Reading a minibinder interface on Toxin Y4kP

A glutamate stands out at this site, its negative charge set just one helical turn from a greasy leucine. It belongs to Toxin Y4kP from Paracoccaceae, a target whose binding surface is mostly helical, with a short strand and loop alongside.

The target sequence, which may be one domain of the toxin, is: MTGTLPVVFSDRSRDRLRAIQGHIAFHNIRAAERVMACILAAAEMLGDHPELGMLWQNGPTRALSVPGLPYRIHYRVVRNQRIEVITVAHNRQLPPKAL

The starting minibinder, 93 residues long, is: MRRRERRRREALLRWQFDESYLDLLIERARLRRRIFRRVLRRVARRNRRARRRALRRAARALEAAQARAREVILSGGSPEEAKRARREVLESS

Predicted structure:
Amino acid sequence: MTGTLPVVFSDRSRDRLRAIQGHIAFHNIRAAERVMACILAAAEMLGDHPELGMLWQNGPTRALSVPGLPYRIHYRVVRNQRIEVITVAHNRQLPPKAL
Amino acid sequence: MRRRERRRREALLRWQFDESYLDLLIERARLRRRIFRRVLRRVARRNRRARRRALRRAARALEAAQARAREVILSGGSPEEAKRARREVLESS
């Protein structure tokens, strides 16, 4: 009975994903494919488990660490209708301010 | 001649930067999620059906055993004979 939510990628998150892919692919195309697959698989899982990520700085956005990679997926649950991926951040950079 | 290799590398990078390549990667992830959910749902359904069937068999076996014990008593048998008859039904189930 648990409903599954569609996962939508904002323009900001799509730009970020292309930047991550391009940066890695410049040196190793197969590594870029693996990293992208991991990030996207984690993001899609949020459609089945919207609360999997921890609340980020008292909400309303959440963050999910991508297993085995230094990336976090920042997202929100929009009116229990969809998951909106806001951006993908690197763990060693300053936290995004405008979420 | 390294010009050919450079052109191929540049084309691959351009394609991988492209919006339509990102869409393909997203669609692949969505397909894998759908397939994985289908497999998990199938397994869960099989487990629930098997459990329900086992519970129904157990209930019928208990009812049959109790009916057998009643028959023994009504025919003049002792409580010990009834208990043994009940156990025999359950063990043969």

All structures and outcomes here are computed rather than measured, so real binding may differ.

At the start, the binder's first helix lies against the target's stretch from Arg18 to Ile29. Its second helix runs from the target's Arg14, past Met36 and Leu40, to that glutamate, Glu44, and nearby Asp48. Each variant is made from the reference, the best design so far, and compared with it.

Variant 1. Does predicted binding rise after Glu19Asp? Result: No, it stays about flat. The binder's Glu19, on the second helix, forms salt bridges with the target's Arg14 and Arg18. Aspartate is one carbon shorter but carries the same charge and reaches the same arginines, which probably explains the tie. The starting design remains the reference.

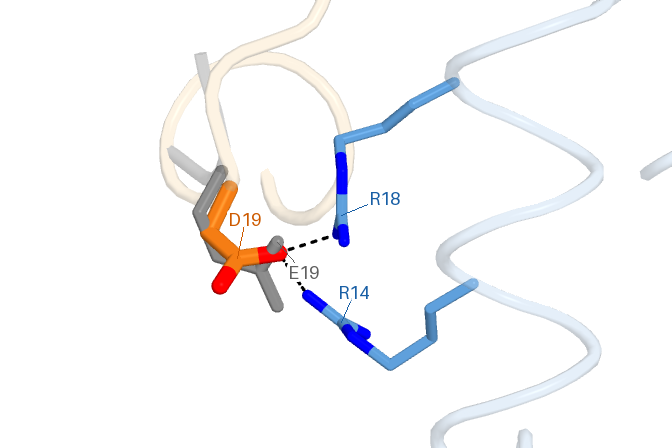
Glu19Asp beside the target's Arg14 and Arg18, with the old side chain in gray, the new one in orange and target residues in blue. Each close-up shows one of several predicted models, with close polar atoms joined by dashes; the discussion ignores those that don't recur across predictions.

Variant 2. Does Leu13Lys favour or disfavour binding in the model? Result: It does neither. Leu13, on the binder's first helix, rests against the target's Ala25 and Phe26. Lysine finds no lasting partner, and the binder's Leu12 also leaves the target's Ile29. That this costs so little suggests the patch contributes only weakly in the starting design, which stays the reference.

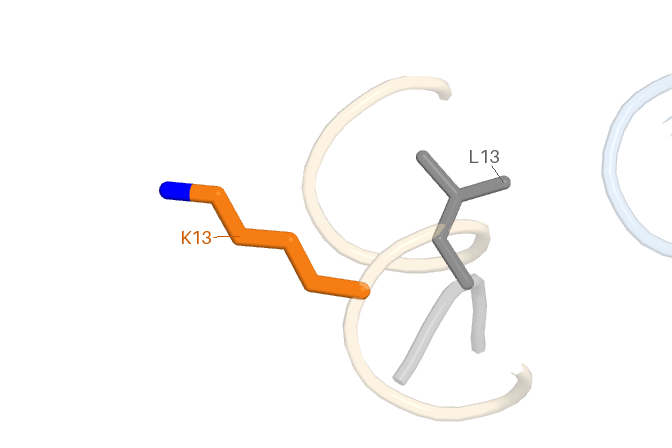
Leu13Lys, with the old binder laid onto the new pose and no target residue near enough to draw.

Variant 3. What is the impact of Gln16Met on predicted binding strength? Result: It increases greatly. Gln16, on the first helix, only grazes the target's Gln21, Ala25, Ile29 and Glu33. Methionine settles against Gln21, Ala25 and Ile29, and its backbone hydrogen-bonds to Gln21. A flexible, nonpolar chain probably suits this largely greasy patch better than an amide does. The binder's Leu13 shifts from the target's Phe26 to Ile29, while the binder's Tyr21 and Gln66 gain hydrogen bonds to the target's Glu33. This variant becomes the reference.

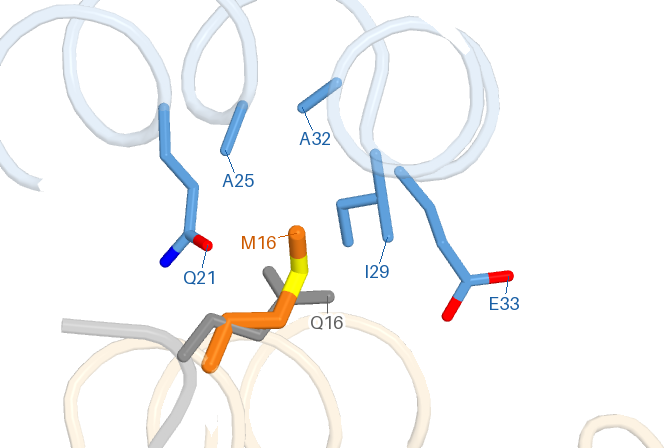
Gln16Met among the target's Gln21, Ala25, Ile29, Ala32 and Glu33.

Variant 4. With Met16 in place, does Glu19Asp make the binder bind better in the model? Result: No, it binds far worse. In this reference, Glu19 has no stable target contact. Aspartate forms salt bridges with the target's Arg14 and Arg18, but hydrogen bonds vanish elsewhere: from the binder's Arg9 to the target's Phe26 backbone, from Met16 to Gln21, and from Gln66 to Glu33. Reaching the arginines may now pull the binder out of a better position. A mutation that is harmless in one background can be costly in another, and this one is dropped.

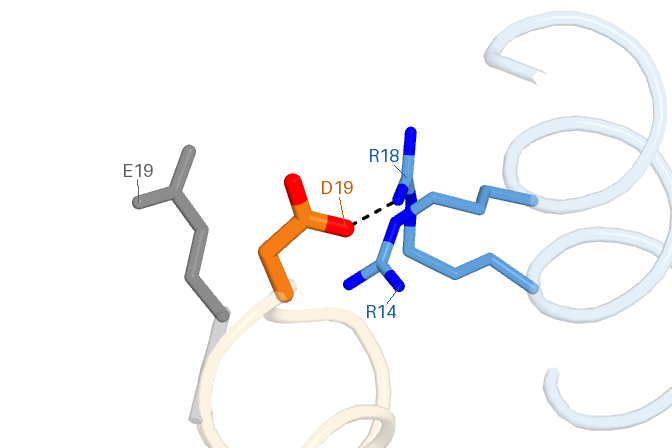
Glu19Asp with the target's Arg14 and Arg18.

Variant 5. Is predicted binding tighter, looser or the same with Arg32Gln? Result: Much looser. Arg32, on the binder's second helix, leans on the target's Ala41, and the shorter glutamine loses that contact. New packing appears against the target's Leu40, Met45 and Leu52, but the binder's Met16 no longer nestles against Gln21, and its Tyr21 and Gln66 release the target's Glu33. Arginine's long stem may help set the binder's angle. The reference keeps Arg32.

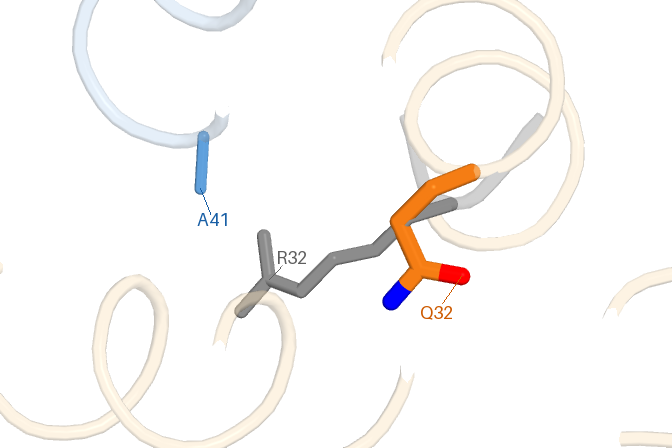
Arg32Gln next to the target's Ala41.

Variant 6. Does computed binding rise after Leu55Lys? Result: No, it falls sharply. Position 55 is on the binder's third helix, and neither side chain makes steady contact with the target. Even so, the Met16 backbone bond is lost, and the binder's Tyr21 parts from the target's Gln21 and Glu33. Perhaps leucine supports the binder's own fold, though the contacts cannot show this. Leu55 stays.

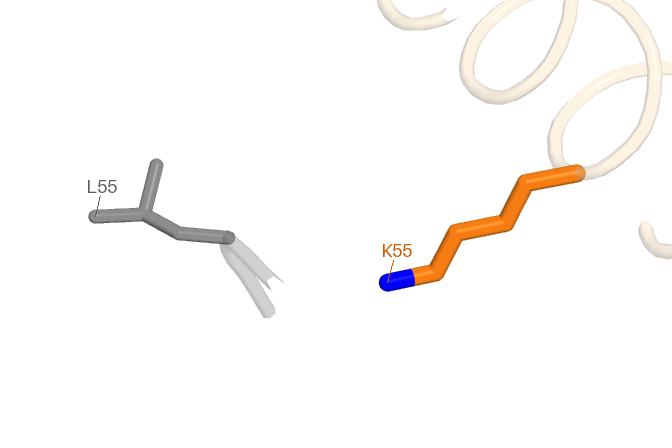
Leu55Lys, with the old binder overlaid on the new pose and no target residue close enough to show.

Variant 7. Does Arg33Met favour or disfavour predicted binding? Result: It strongly disfavours it. The binder's Arg33, on the second helix, forms salt bridges with the target's Glu44 and Asp48 and hydrogen-bonds to the backbone of Leu5, Glu44 and Gly47. Methionine keeps only the packing against Glu44, and the binder's Arg9 and Gln66 lose contacts too. This acidic corner appears to need arginine's charged, hydrogen-donating tip, so the reference is unchanged.

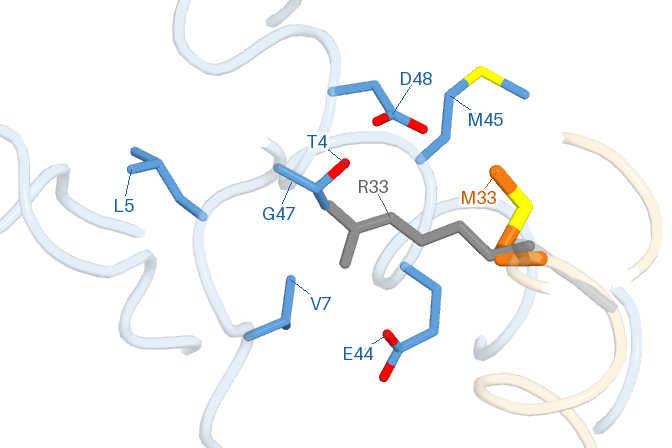
Arg33Met amid the target's Thr4, Leu5, Val7, Glu44, Met45, Gly47 and Asp48.

Variant 8. How does the binder mutation Arg30Lys affect modelled binding strength? Result: It decreases greatly. This second-helix arginine hydrogen-bonds to the backbone of the target's Val7, lies against Glu44 and pairs with its charge. Lysine does all the same things, and the only loss is the packing of the binder's Gln66 against the target's Glu33. The contacts do not explain so large a drop. Arginine is retained.

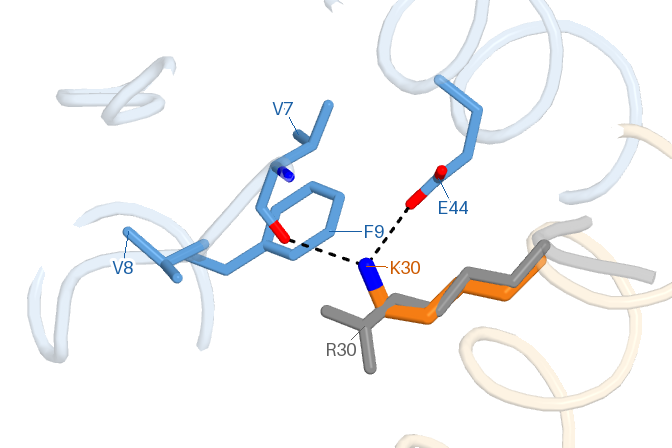
The binder's Arg30Lys near the target's Val7, Val8, Phe9 and Glu44.

Variant 9. Does Ala29Ile improve binding in the prediction? Result: No, it is far worse. The binder's Ala29, midway along the second helix, sits against the target's Leu40. With isoleucine, the binder cannot be placed on the target with confidence, so no new contacts can be trusted. A bulky, branched side chain probably does not fit where the helices approach so closely. Ala29 stays.

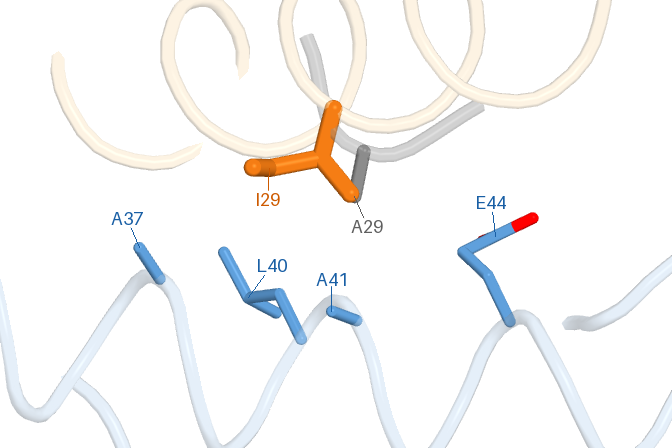
Ala29Ile facing the target's Ala37, Leu40, Ala41 and Glu44.

Variant 10. What is the predicted verdict on Arg70Gln: tighter, looser or the same? Result: Looser. Arg70, on the binder's third helix, forms a salt bridge with the target's Glu33 while lying near the like charge of the target's Arg30. Glutamine removes that repulsion but merely brushes Glu33. The binder's Leu25 gains contact with the target's Leu40, while its Arg9, Tyr21 and Gln66 lose their hydrogen bonds. The salt bridge seems worth the nearby repulsion, and Arg70 is kept.

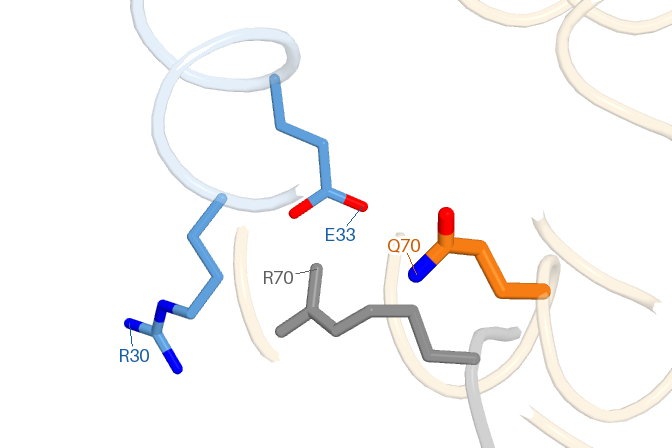
Arg70Gln beside the target's Arg30 and Glu33.

Variant 11. Is binding expected to rise after Gln66Ala? Result: No, it falls steeply. Gln66, a turn before Arg70 on the binder, touches and hydrogen-bonds to the target's Glu33. Alanine has neither the reach nor a polar group to do so. The bond from the binder's Tyr21 to Glu33 and the Met16 backbone bond also disappear, suggesting that these contacts support one another. The reference stands.

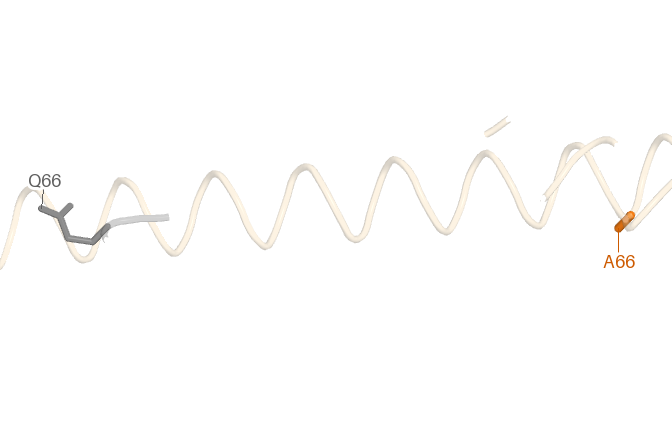
Gln66Ala, with the old binder superposed on the new pose and no target residue within drawing range.

Variant 12. Does Met16Tyr favour or disfavour computed binding? Result: It heavily disfavours it. Tyrosine keeps methionine's contact with the target's Ile29 but gives up Gln21 and Ala25. It hydrogen-bonds to the target's Glu33, while the binder's Tyr21 and Gln66 lose their bonds to that residue. The rigid ring may fit the patch poorly and displace the partners of Glu33. Met16 remains.

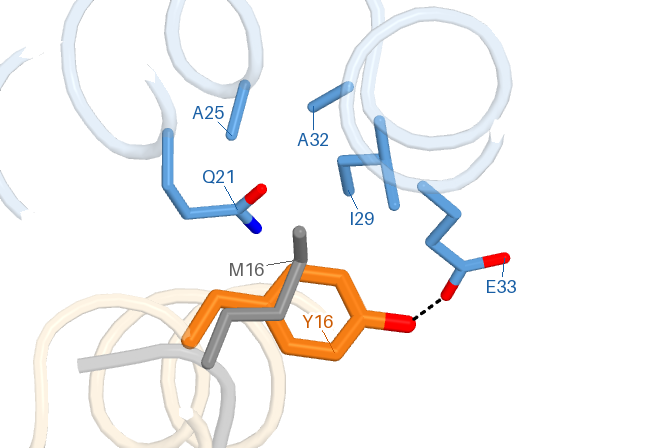
Met16Tyr among the target's Gln21, Ala25, Ile29, Ala32 and Glu33.

Variant 13. What does Glu63Lys do to predicted binding strength? Result: It decreases it greatly. Neither residue at this third-helix position holds a steady target contact. The binder's Gln66 nevertheless leaves the target's Glu33, the Met16 backbone bond breaks, and the binder's Glu19 meets the target's Arg18 and nears the like-charged Asp15. Reversing a charge on an already arginine-rich binder may unsettle it, but no direct contact explains the result. Glu63 is kept.

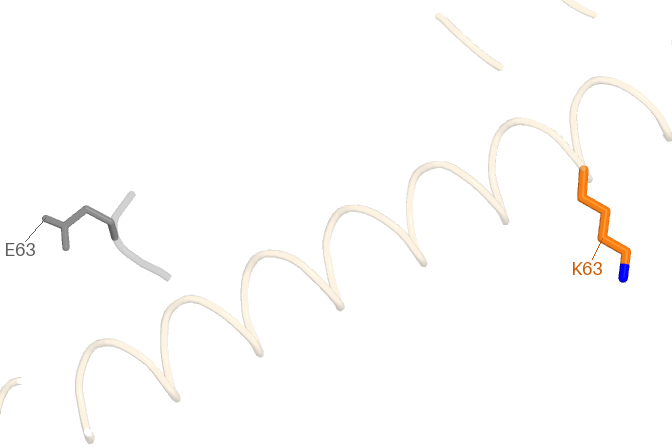
Glu63Lys, with the old binder laid over the new pose and no target residue near enough to appear.

Variant 14. Does Leu13Asn make the modelled binder bind better? Result: No, it binds much worse. The binder's Leu13 now covers the target's Ala25 and Ile29, the patch that Met16 also uses. Short, polar asparagine holds neither, and the binder's Met16, Tyr21 and Gln66 lose their hydrogen bonds. Since lysine is tolerated here in the starting design, leucine seems to matter once Met16 sits beside it. The mutation is discarded.

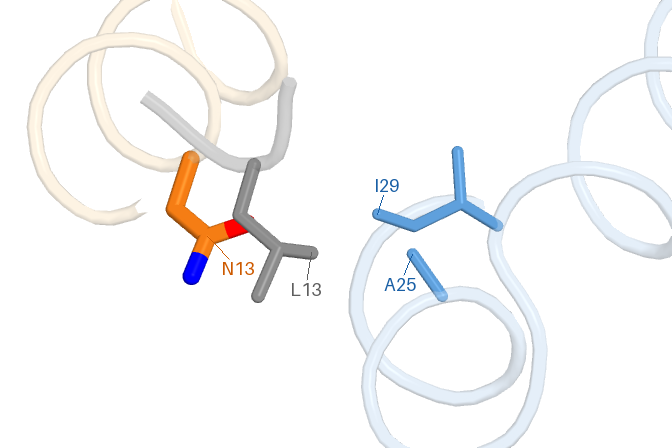
Leu13Asn opposite the target's Ala25 and Ile29.

Variant 15. Does Leu13Gln give tighter, looser or the same predicted binding? Result: Far looser. Glutamine, longer than asparagine, reaches the backbone of the target's Ala25 with a hydrogen bond, but it too forfeits leucine's nonpolar contacts. The binder's Arg9 and Met16 lose hydrogen bonds, and its Arg37 loses a salt bridge to the target's Asp48. In this background, a polar bond appears to be a poor trade for greasy packing. Leu13 stays.

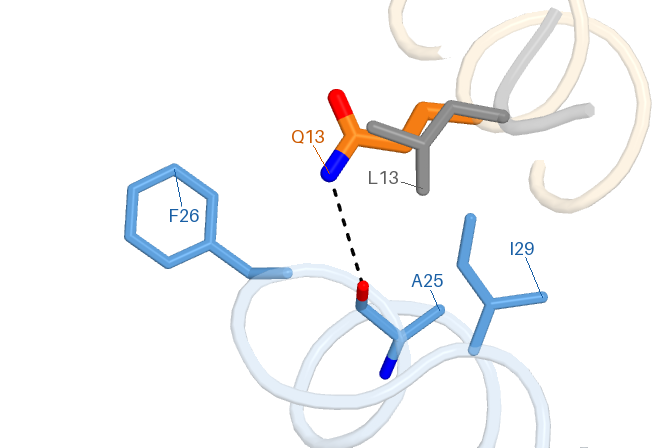
Leu13Gln with the target's Ala25, Phe26 and Ile29.

Variant 16. Does predicted binding rise after Arg86Phe? Result: Yes, it rises. Position 86 lies on the binder's fourth helix, and neither arginine nor phenylalanine has a lasting contact with the target. The interface offers no direct explanation, although the ring might steady the binder's own fold. This variant becomes the reference.

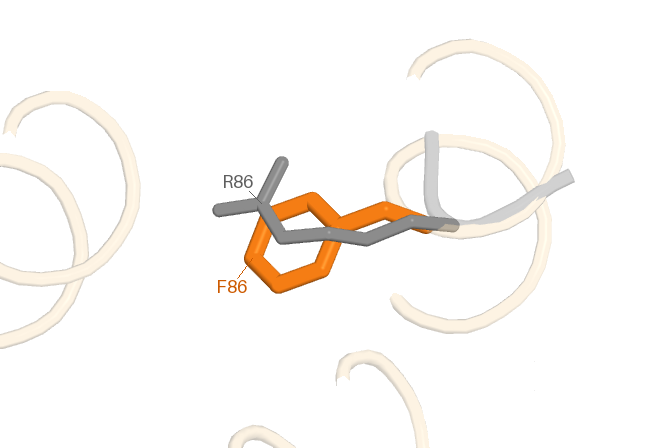
Arg86Phe, with no target residue close enough to draw.

The best design overall is Gln16Met + Arg86Phe, which has a confidently modelled interface and is predicted to bind far better than the start.

Its sequence is: MRRRERRRREALLRWMFDESYLDLLIERARLRRRIFRRVLRRVARRNRRARRRALRRAARALEAAQARAREVILSGGSPEEAKRAFREVLESS

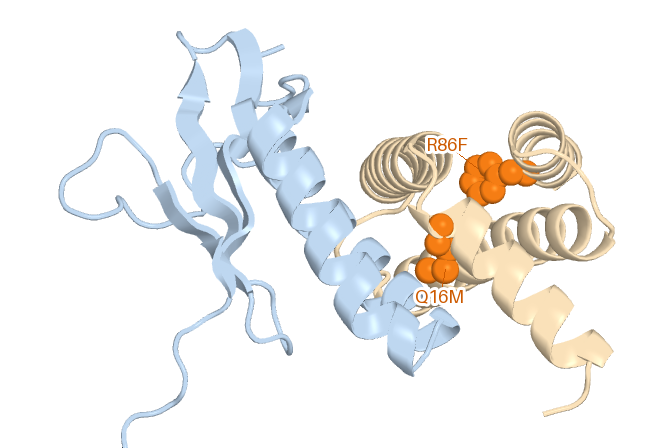
The whole final complex, with the target in pale blue, the binder in pale orange and the side chains that differ from the start as orange spheres.

What does this target want from a binder? Along the binder's second helix, the predictions favour a small Ala29 against the target's Leu40, a long Arg32 over Ala41, and arginines at 30 and 33 to engage Glu44 and the nearby backbone, with Arg33 also reaching Asp48. The binder's Leu22, Leu25 and Ile26 supply nonpolar packing, and its Asp23 and Arg37 form salt bridges, though none of these is tested by mutation.

On the first helix, the predictions favour flexible, nonpolar Met16 with Leu13 beside it, covering the target's Ala25 and Ile29. The target's Glu33 is best served by hydrogen-bond donors and a positive charge, provided by the binder's Tyr21, Gln66 and Arg70. Leu55, Glu63 and Phe86 are also preferred, for less clear reasons, although in the final model Glu63 does pair with the target's Arg30.

With Met16 in place, the predictions argue against bulk at binder position 29, tyrosine at 16, amides at 13, aspartate at 19, and removing the charge at 33 or 70. Even lysine for arginine at 30 is disfavoured, so a mutation that looks conservative still needs judging across the whole interface.